# Shaping a nanobody interface against a DUF5082 protein

The target is a DUF5082 domain-containing protein from Agrilactobacillus.

Target sequence: MNKIQQKAVRYAQMINGLVQNLEDNQSDLNGDFEKLKKAVETDTVADIPSDDYWAIQEHFQRGTDSYKDQLNKLKKTPAPARVAGTQFNLVSAYQDFVDGCQAMVDSMQDNRTISKSAFAAAEKAQDEASEKISKYIQKLTQLM

Starting nanobody, numbered sequentially along the chain: EVQLVESGGGLVQAGGSLRLSCVASGITINDGWLAWYRQPPGNERDWVATIIPSFIAYADSVKGRFTVSRDNAKNTLYLQMNSLEPEDTATYYCWDAENDIWGQGTLVTVSS

A model of the two together, with the target as the first chain:
Amino acid sequence: MNKIQQKAVRYAQMINGLVQNLEDNQSDLNGDFEKLKKAVETDTVADIPSDDYWAIQEHFQRGTDSYKDQLNKLKKTPAPARVAGTQFNLVSAYQDFVDGCQAMVDSMQDNRTISKSAFAAAEKAQDEASEKISKYIQKLTQLM
Amino acid sequence: EVQLVESGGGLVQAGGSLRLSCVASGITINDGWLAWYRQPPGNERDWVATIIPSFIAYADSVKGRFTVSRDNAKNTLYLQMNSLEPEDTATYYCWDAENDIWGQGTLVTVSS
Repeated sequence: MNKIQQKAVRYAQMINGLVQNLEDNQSDLNGDFEKLKKAVETDTVADIPSDDYWAIQEHFQRGTDSYKDQLNKLKKTPAPARVAGTQFNLVSAYQDFVDGCQAMVDSMQDNRTISKSAFAAAEKAQDEASEKISKYIQKLTQLM
Repeated sequence: EVQLVESGGGLVQAGGSLRLSCVASGITINDGWLAWYRQPPGNERDWVATIIPSFIAYADSVKGRFTVSRDNAKNTLYLQMNSLEPEDTATYYCWDAENDIWGQGTLVTVSS
């Protein structure tokens, strides 16, 4: 296999890993996210036991750190020339997603309150970035 | 030896259906980045569909008509093609992006 083919194979393996990481983390975090979202929407965050609140925050932070590690792999993996523009856009969208995830962790305050507006903005940022990530992954598979 | 082998091609009337198979040997295709491409007579190879475990994407020209799936137990990738049009006439190839392996292709001819 020549150097151009090796580069494309390594890039495809990285993208597959990125997709698996997104899906695994979303599946892993979803239960705690839905629990927290319901509490924010019904003004019952104070009813969450203290241990559960901190466990959810730590869980979200671990998920955010996992996404950040994957973003670093995405940045470091050389992309084939034919997908270079799409790679740049995917990095930007993935960065926005990571920032949204961190903003959601940051909305959980030390006094065990959650800013409703910060939580909603973080969720919106994650959702918008996720749509872009999906679009750019589709474009990568089209161009590879 | 690593191989992808397509089958299921043939002659079909417009509006008809075919299911293509791509059987892998020497590798497993579980959770892999796999794709279908097609090459119309006298033209370049075009992307048709991609599957990465929980992500599936289709070319606009085939959305709603074609469905990709895989059967891990049979180490097989499928392309279900419905509502076939003469413009779907091509040799169809499966591709494993993570190993850069192509099948030999299977010919689909759609008559009007």

All structures and effects on binding described here are computed predictions, not laboratory measurements.

## The CDR loops against the target helices

The first design combines W33→Q in CDR1 with F55→N in CDR2. The tryptophan rests on target A12, I15, T141 and M144, and the phenylalanine on target S134, I137 and Q138. This variant is predicted to be a far weaker binder than the starting nanobody, which remains the template, the best design so far. The variant cannot be placed reliably, probably because small amides cannot replace the packing of one or both rings.

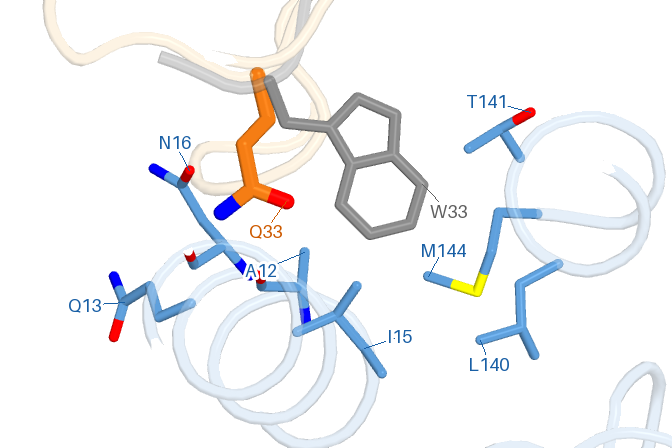
W33→Q overlaid on the earlier pose near target A12, I15, T141 and M144, with the old side chain gray, the new one orange and target residues blue. Only one of the repeated predictions is pictured each time, with dashes for its possible hydrogen bonds; the text goes by what most predictions agree on, which may be fewer bonds.

E98→N alters a CDR3 residue that touches target A12, Q13 and N16 and hydrogen-bonds to the latter two. Given this edit, the model expects improved binding, and the design becomes the template. Asparagine gives up A12 but keeps both bonds, while binder W33 and Y37 gain hydrogen bonds to target N16 and T141, respectively. A shorter, neutral side chain may let the nanobody settle closer.

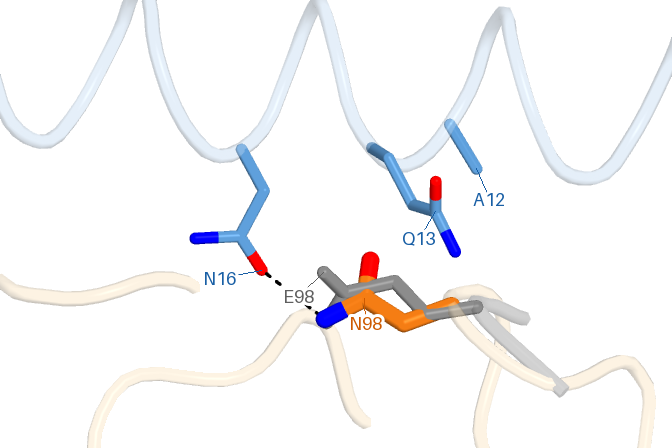
E98→N beside target A12, Q13 and N16.

S54→V replaces a CDR2 serine that has a backbone hydrogen bond with target E23. In simulations of the complex, the variant is predicted to bind far less favorably than the template. No dependable pose emerges, perhaps because branched, nonpolar valine fits poorly beside the carboxylate.

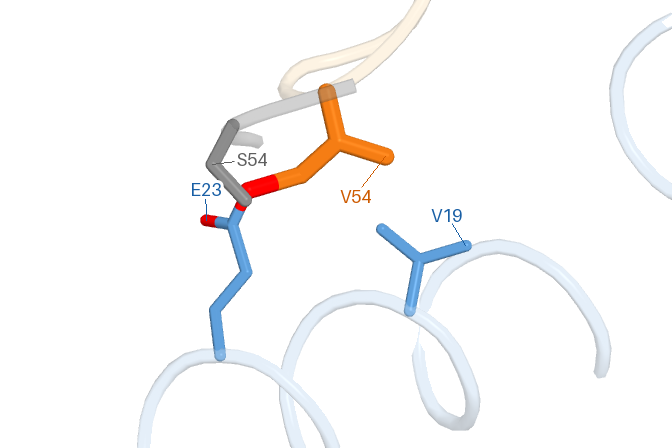
S54→V beside target V19 and E23.

The next design pairs F55→N, at the contact with target S134, I137 and Q138, with A97→W in CDR3, where alanine only grazes target V9 and A12. The predicted verdict on binding is much worsened. The pose is uncertain, and either the lost ring or the added bulk could be responsible.

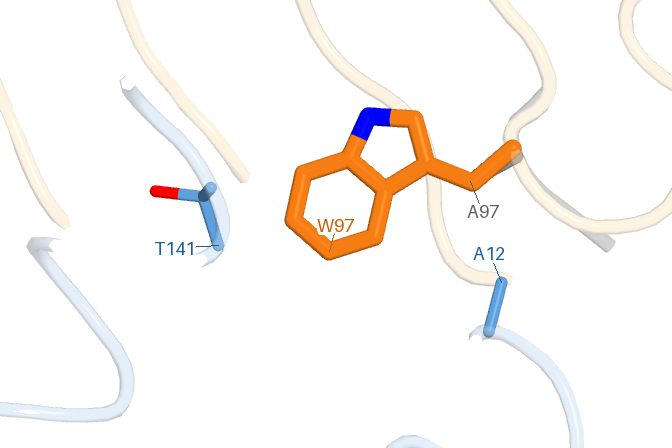
A97→W overlaid on the earlier pose near target A12 and T141.

N98→L removes the asparagine that hydrogen-bonds to target Q13 and N16. The variant shows far poorer predicted binding. Leucine touches only target A12, and binder W33 and I52 also lose their contacts with target N16. In this template, the polar residue appears to help hold the surrounding interface in register.

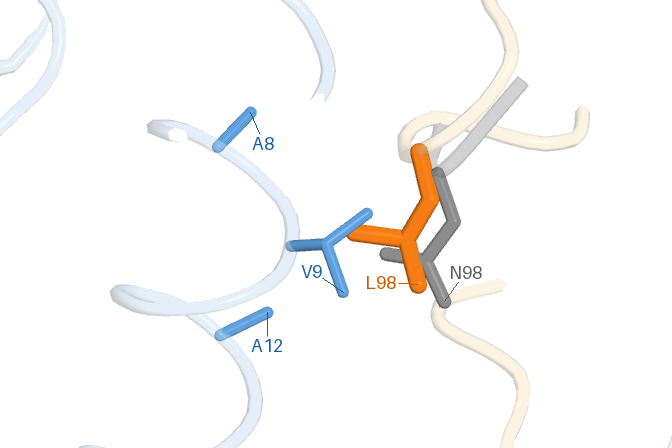
N98→L near target A8, V9 and A12, with the old binder overlaid on the new pose.

G32→S changes a CDR1 glycine that brushes target N16, while A57→L enlarges a CDR2 alanine lying against target Q138. This variant is predicted to be a much weaker binder than the template. Its placement is unresolved; one or both sites may lack room for a larger residue.

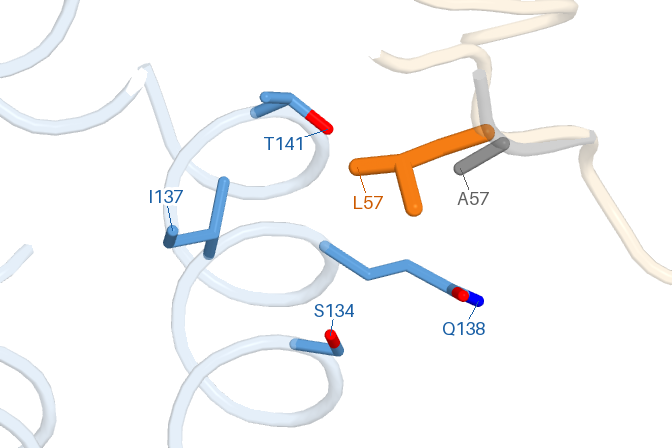
A57→L overlaid on the earlier pose near target S134, I137, Q138 and T141.

Also in CDR2, T50→A removes a threonine that touches and hydrogen-bonds to target T141, and A57→R replaces the alanine beside target Q138. Given both edits, the model expects greatly diminished binding. It finds no convincing pose, which could reflect the missing hydroxyl, crowding by arginine or both.

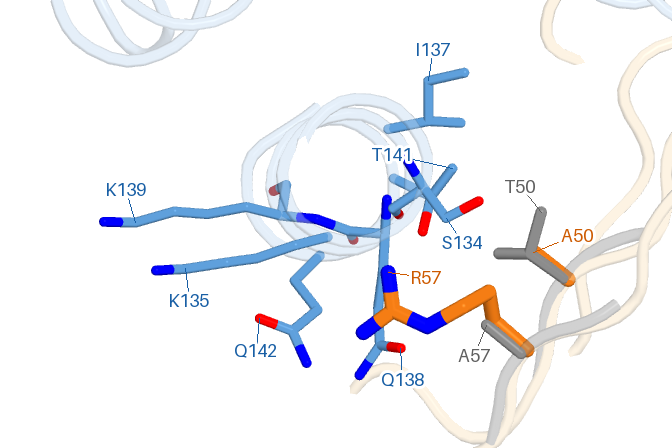
T50→A and A57→R overlaid on the earlier pose near target Q138, T141 and Q142.

## The polar rim and the nonpolar patch

D31→N alters a CDR1 residue with a backbone hydrogen bond to target N16, and P53→L replaces a CDR2 proline resting on target V19 and Q20. In simulations, this design is predicted to bind more favorably than the template, and both edits are carried forward. N31 keeps the bond, while L53 extends the packing to target E23. Broader packing or the removal of a negative charge may help, but their contributions cannot be separated.

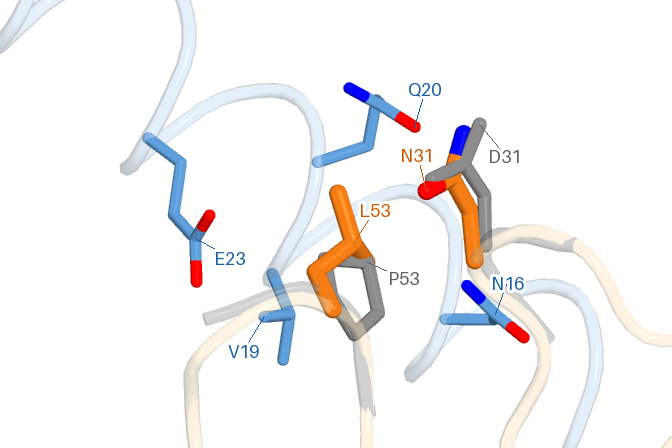
D31→N and P53→L beside target N16, V19, Q20 and E23.

L53→N exchanges the leucine on target V19, Q20 and E23, and accompanies N98→L at the contact with target Q13 and N16. The computed verdict is roughly steady binding, so the template stays. N53 hydrogen-bonds to target Q20 and E23, while L98 now lies against target A12, Q13 and N16 and retains the backbone bond. The cost of leucine at 98 thus seems to depend on the rest of the binder.

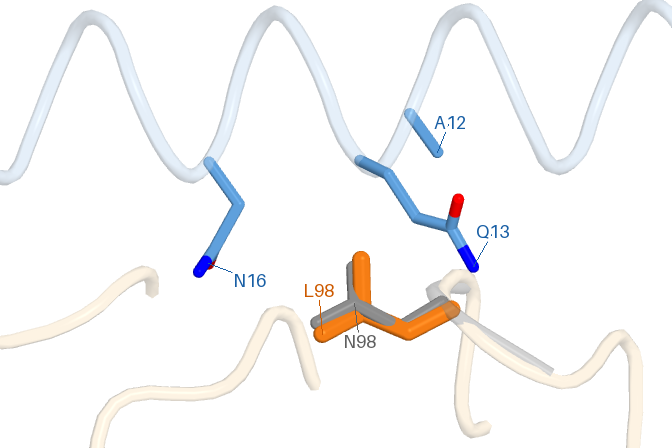
N98→L beside target A12, Q13 and N16.

W33→Y changes the ring covering target A12, I15, L140, T141 and M144, and D100→V removes a CDR3 aspartate hydrogen-bonded to target Q5. The variant shows much poorer modelled binding. Tyrosine reaches only target A12 and N16, and valine meets target M1 and V9. Both the uncovered nonpolar patch and the lost bond are plausible causes.

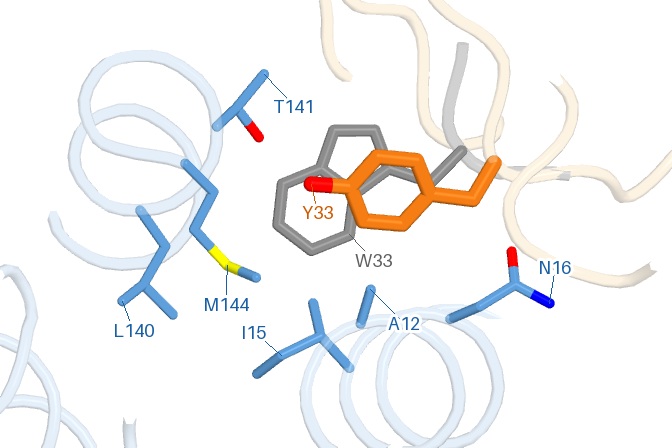
W33→Y among target A12, I15, N16, L140, T141 and M144.

W33→F places a different ring on that patch, while L53→V shortens the residue on target V19, Q20 and E23. This variant is predicted to be a stronger binder and becomes the template. F33 trades packing against target L140 for N16, and V53 keeps the partners of leucine. Lacking the hydroxyl of tyrosine, phenylalanine may better suit the nonpolar surface, although valine could equally account for the gain.

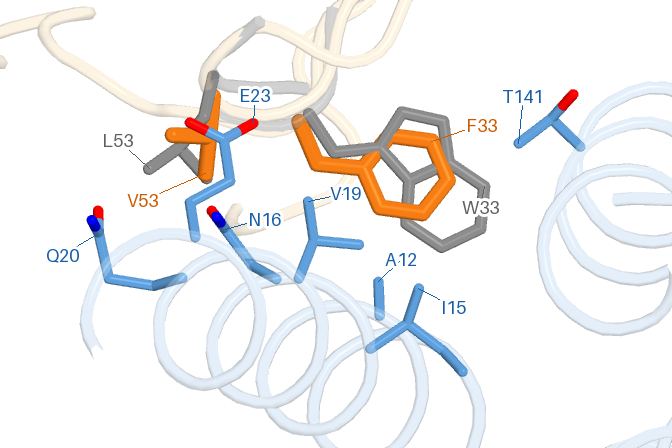
W33→F and L53→V near target A12, I15, N16, V19, Q20 and E23.

## CDR2 and the edges of the site

I52→K replaces an isoleucine lying on target N16 and V19, and S54→P removes the serine hydrogen-bonded to target E23. Given this pair, the model expects sharply diminished binding. No trustworthy pose results. Lysine would bring charge to a partly nonpolar contact, and proline lacks both a hydroxyl and a backbone NH, so either could be at fault.

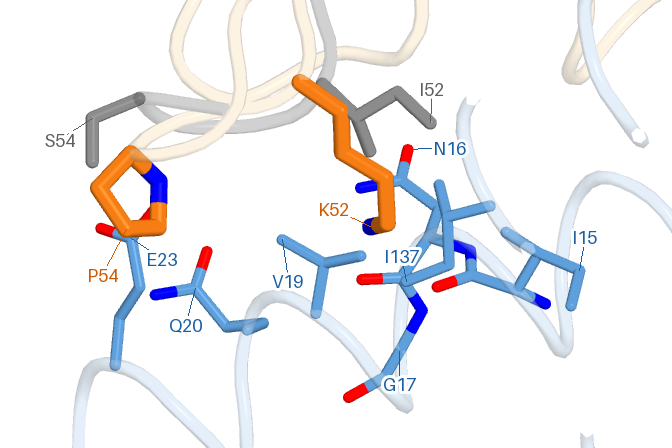
I52→K and S54→P overlaid on the earlier pose near target N16, V19 and E23.

N31→I changes a residue now hydrogen-bonded to target N16 and Q20, while I52→L reshapes the side chain on target N16 and V19. In simulations, the design is predicted to bind far less favorably than the template. L52 keeps its partners, but the bond to Q20 disappears, as does that between binder N98 and target N16. These polar losses may explain the decline.

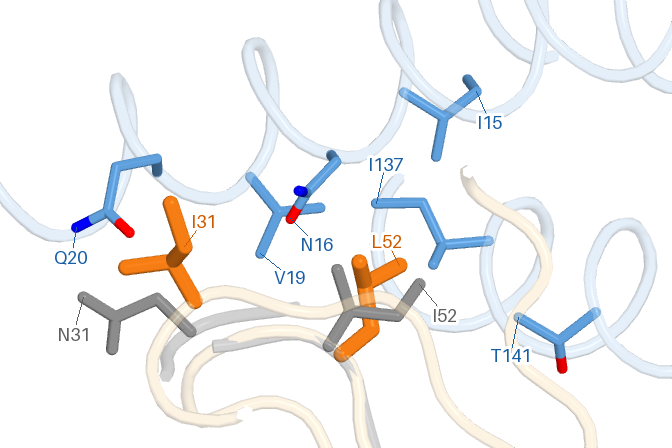
N31→I and I52→L near target N16, V19 and Q20.

D100→K reverses the charge of the residue hydrogen-bonded to target Q5. The predicted verdict is worsened binding. Lysine still touches Q5 but forms no bond, suggesting that the carboxylate is useful as an acceptor for the glutamine amide.

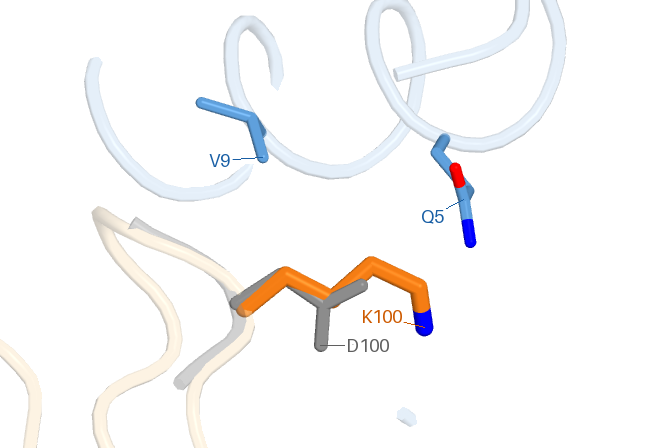
D100→K beside target Q5 and V9.

T50→H and S54→D replace the hydroxyl-bearing residues bonded to target T141 and E23, respectively. The variant shows far poorer computed binding. H50 bonds to the backbone of T141 and reaches target M144, whereas D54 loses its bonds and sets a negative charge beside E23. Repulsion is a plausible cause, though the bulk of histidine may also matter.

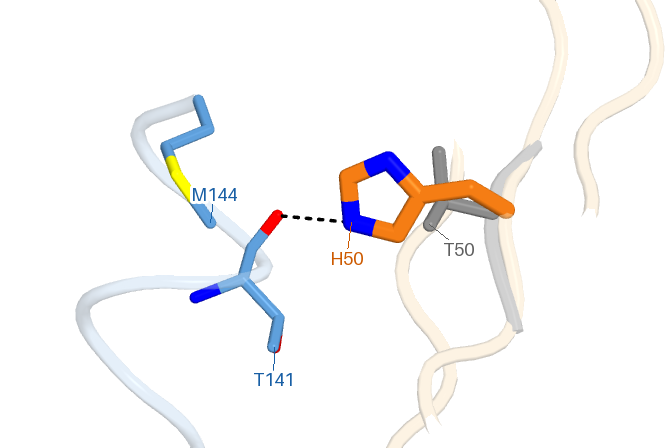
T50→H near target T141 and M144, with the old binder overlaid on the new pose.

S54→E alone puts a longer acid in place of the serine bonded to target E23. This variant is predicted to be little different from the template in binding and is not adopted. Glutamate keeps the backbone bond and lies against E23, which may offset the like charges.

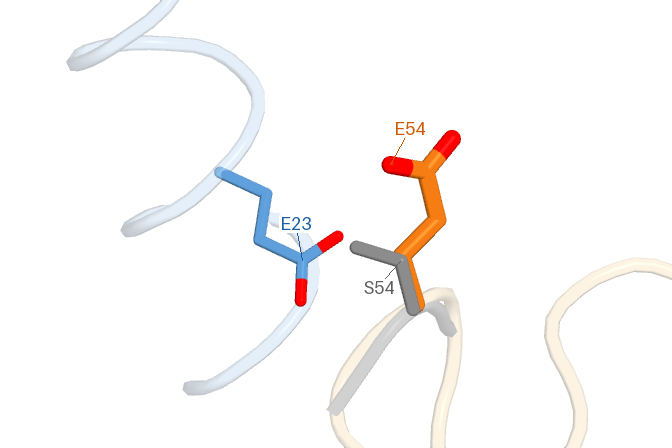
S54→E beside target E23.

## The surface around target A12 and N16

F33→A strips away the ring that covers target A12, I15, N16, T141 and M144. Given this edit, the model expects greatly diminished binding. The nanobody can no longer be positioned with confidence, presumably because a methyl group cannot span the patch.

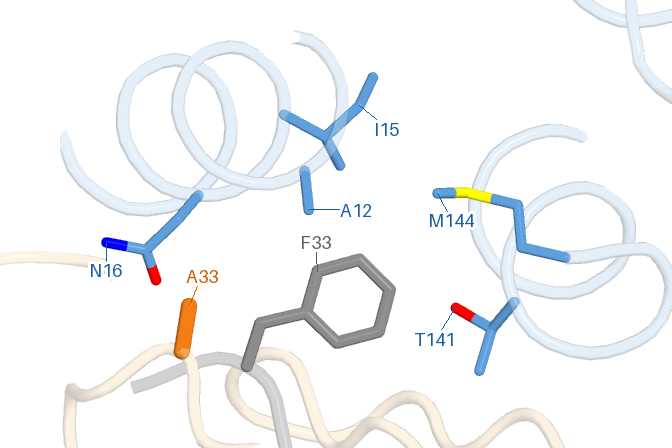
F33→A among target A12, I15, N16, T141 and M144.

F33→W returns tryptophan to the same patch, and N98→L replaces the asparagine bonded to target Q13 and N16. In simulations, the design is predicted to bind about as favorably as the template, which is retained. W33 covers most of the same surface, while L98 loses the bond to N16 but lies against target A12, Q13 and N16. Leucine is tolerated in both designs that keep its backbone bond to Q13, hinting that the seating of the loop matters more than the amide.

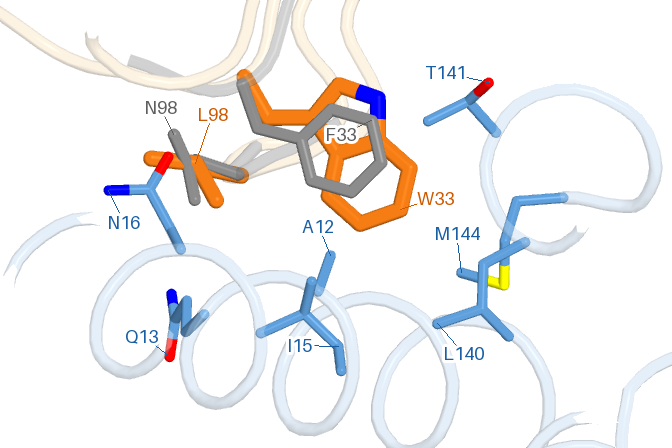
F33→W and N98→L near target A12, Q13, I15, N16, T141 and M144.

## The interface as a whole

The best design carries D31→N, W33→F, P53→V and E98→N. Its interface is modelled with confidence, and its predicted binding is far better than that of the starting nanobody.

Final sequence: EVQLVESGGGLVQAGGSLRLSCVASGITINNGFLAWYRQPPGNERDWVATIIVSFIAYADSVKGRFTVSRDNAKNTLYLQMNSLEPEDTATYYCWDANNDIWGQGTLVTVSS

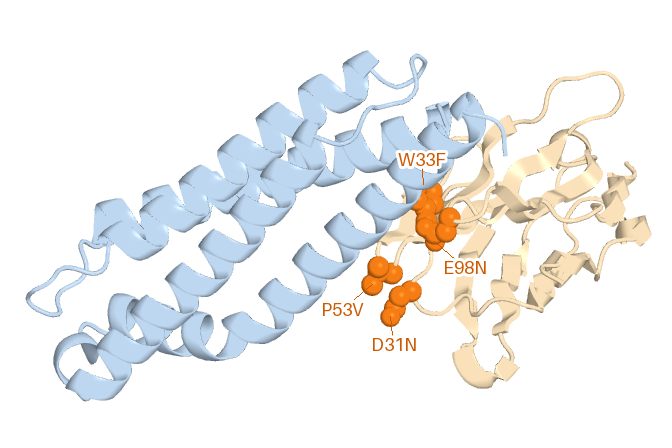
The final complex, with the target pale blue, the binder pale orange and the side chains that differ from the start as orange spheres.

The predictions favor phenylalanine or tryptophan at binder position 33, bridging target A12 and I15 to T141 and M144. Around this ring they favor compact hydrogen-bonding residues: N31 and N98 facing target Q13, N16 and Q20, S54 facing target E23, and D100 facing target Q5. Valine at 53 suits the surface at target V19 and Q20. Binder T50, I52, F55 and A57 are best retained, although each is edited only alongside another position, and the unedited Y37, W47 and W95 complete the contact with the target's C-terminal end.

The clearest edits to avoid are alanine at 33, valine at 54 and, less severely, lysine at 100, while leucine at 98 is tolerated only in some settings. Paired edits also caution against larger residues at 32, 57 and 97, and against proline or aspartate at 54.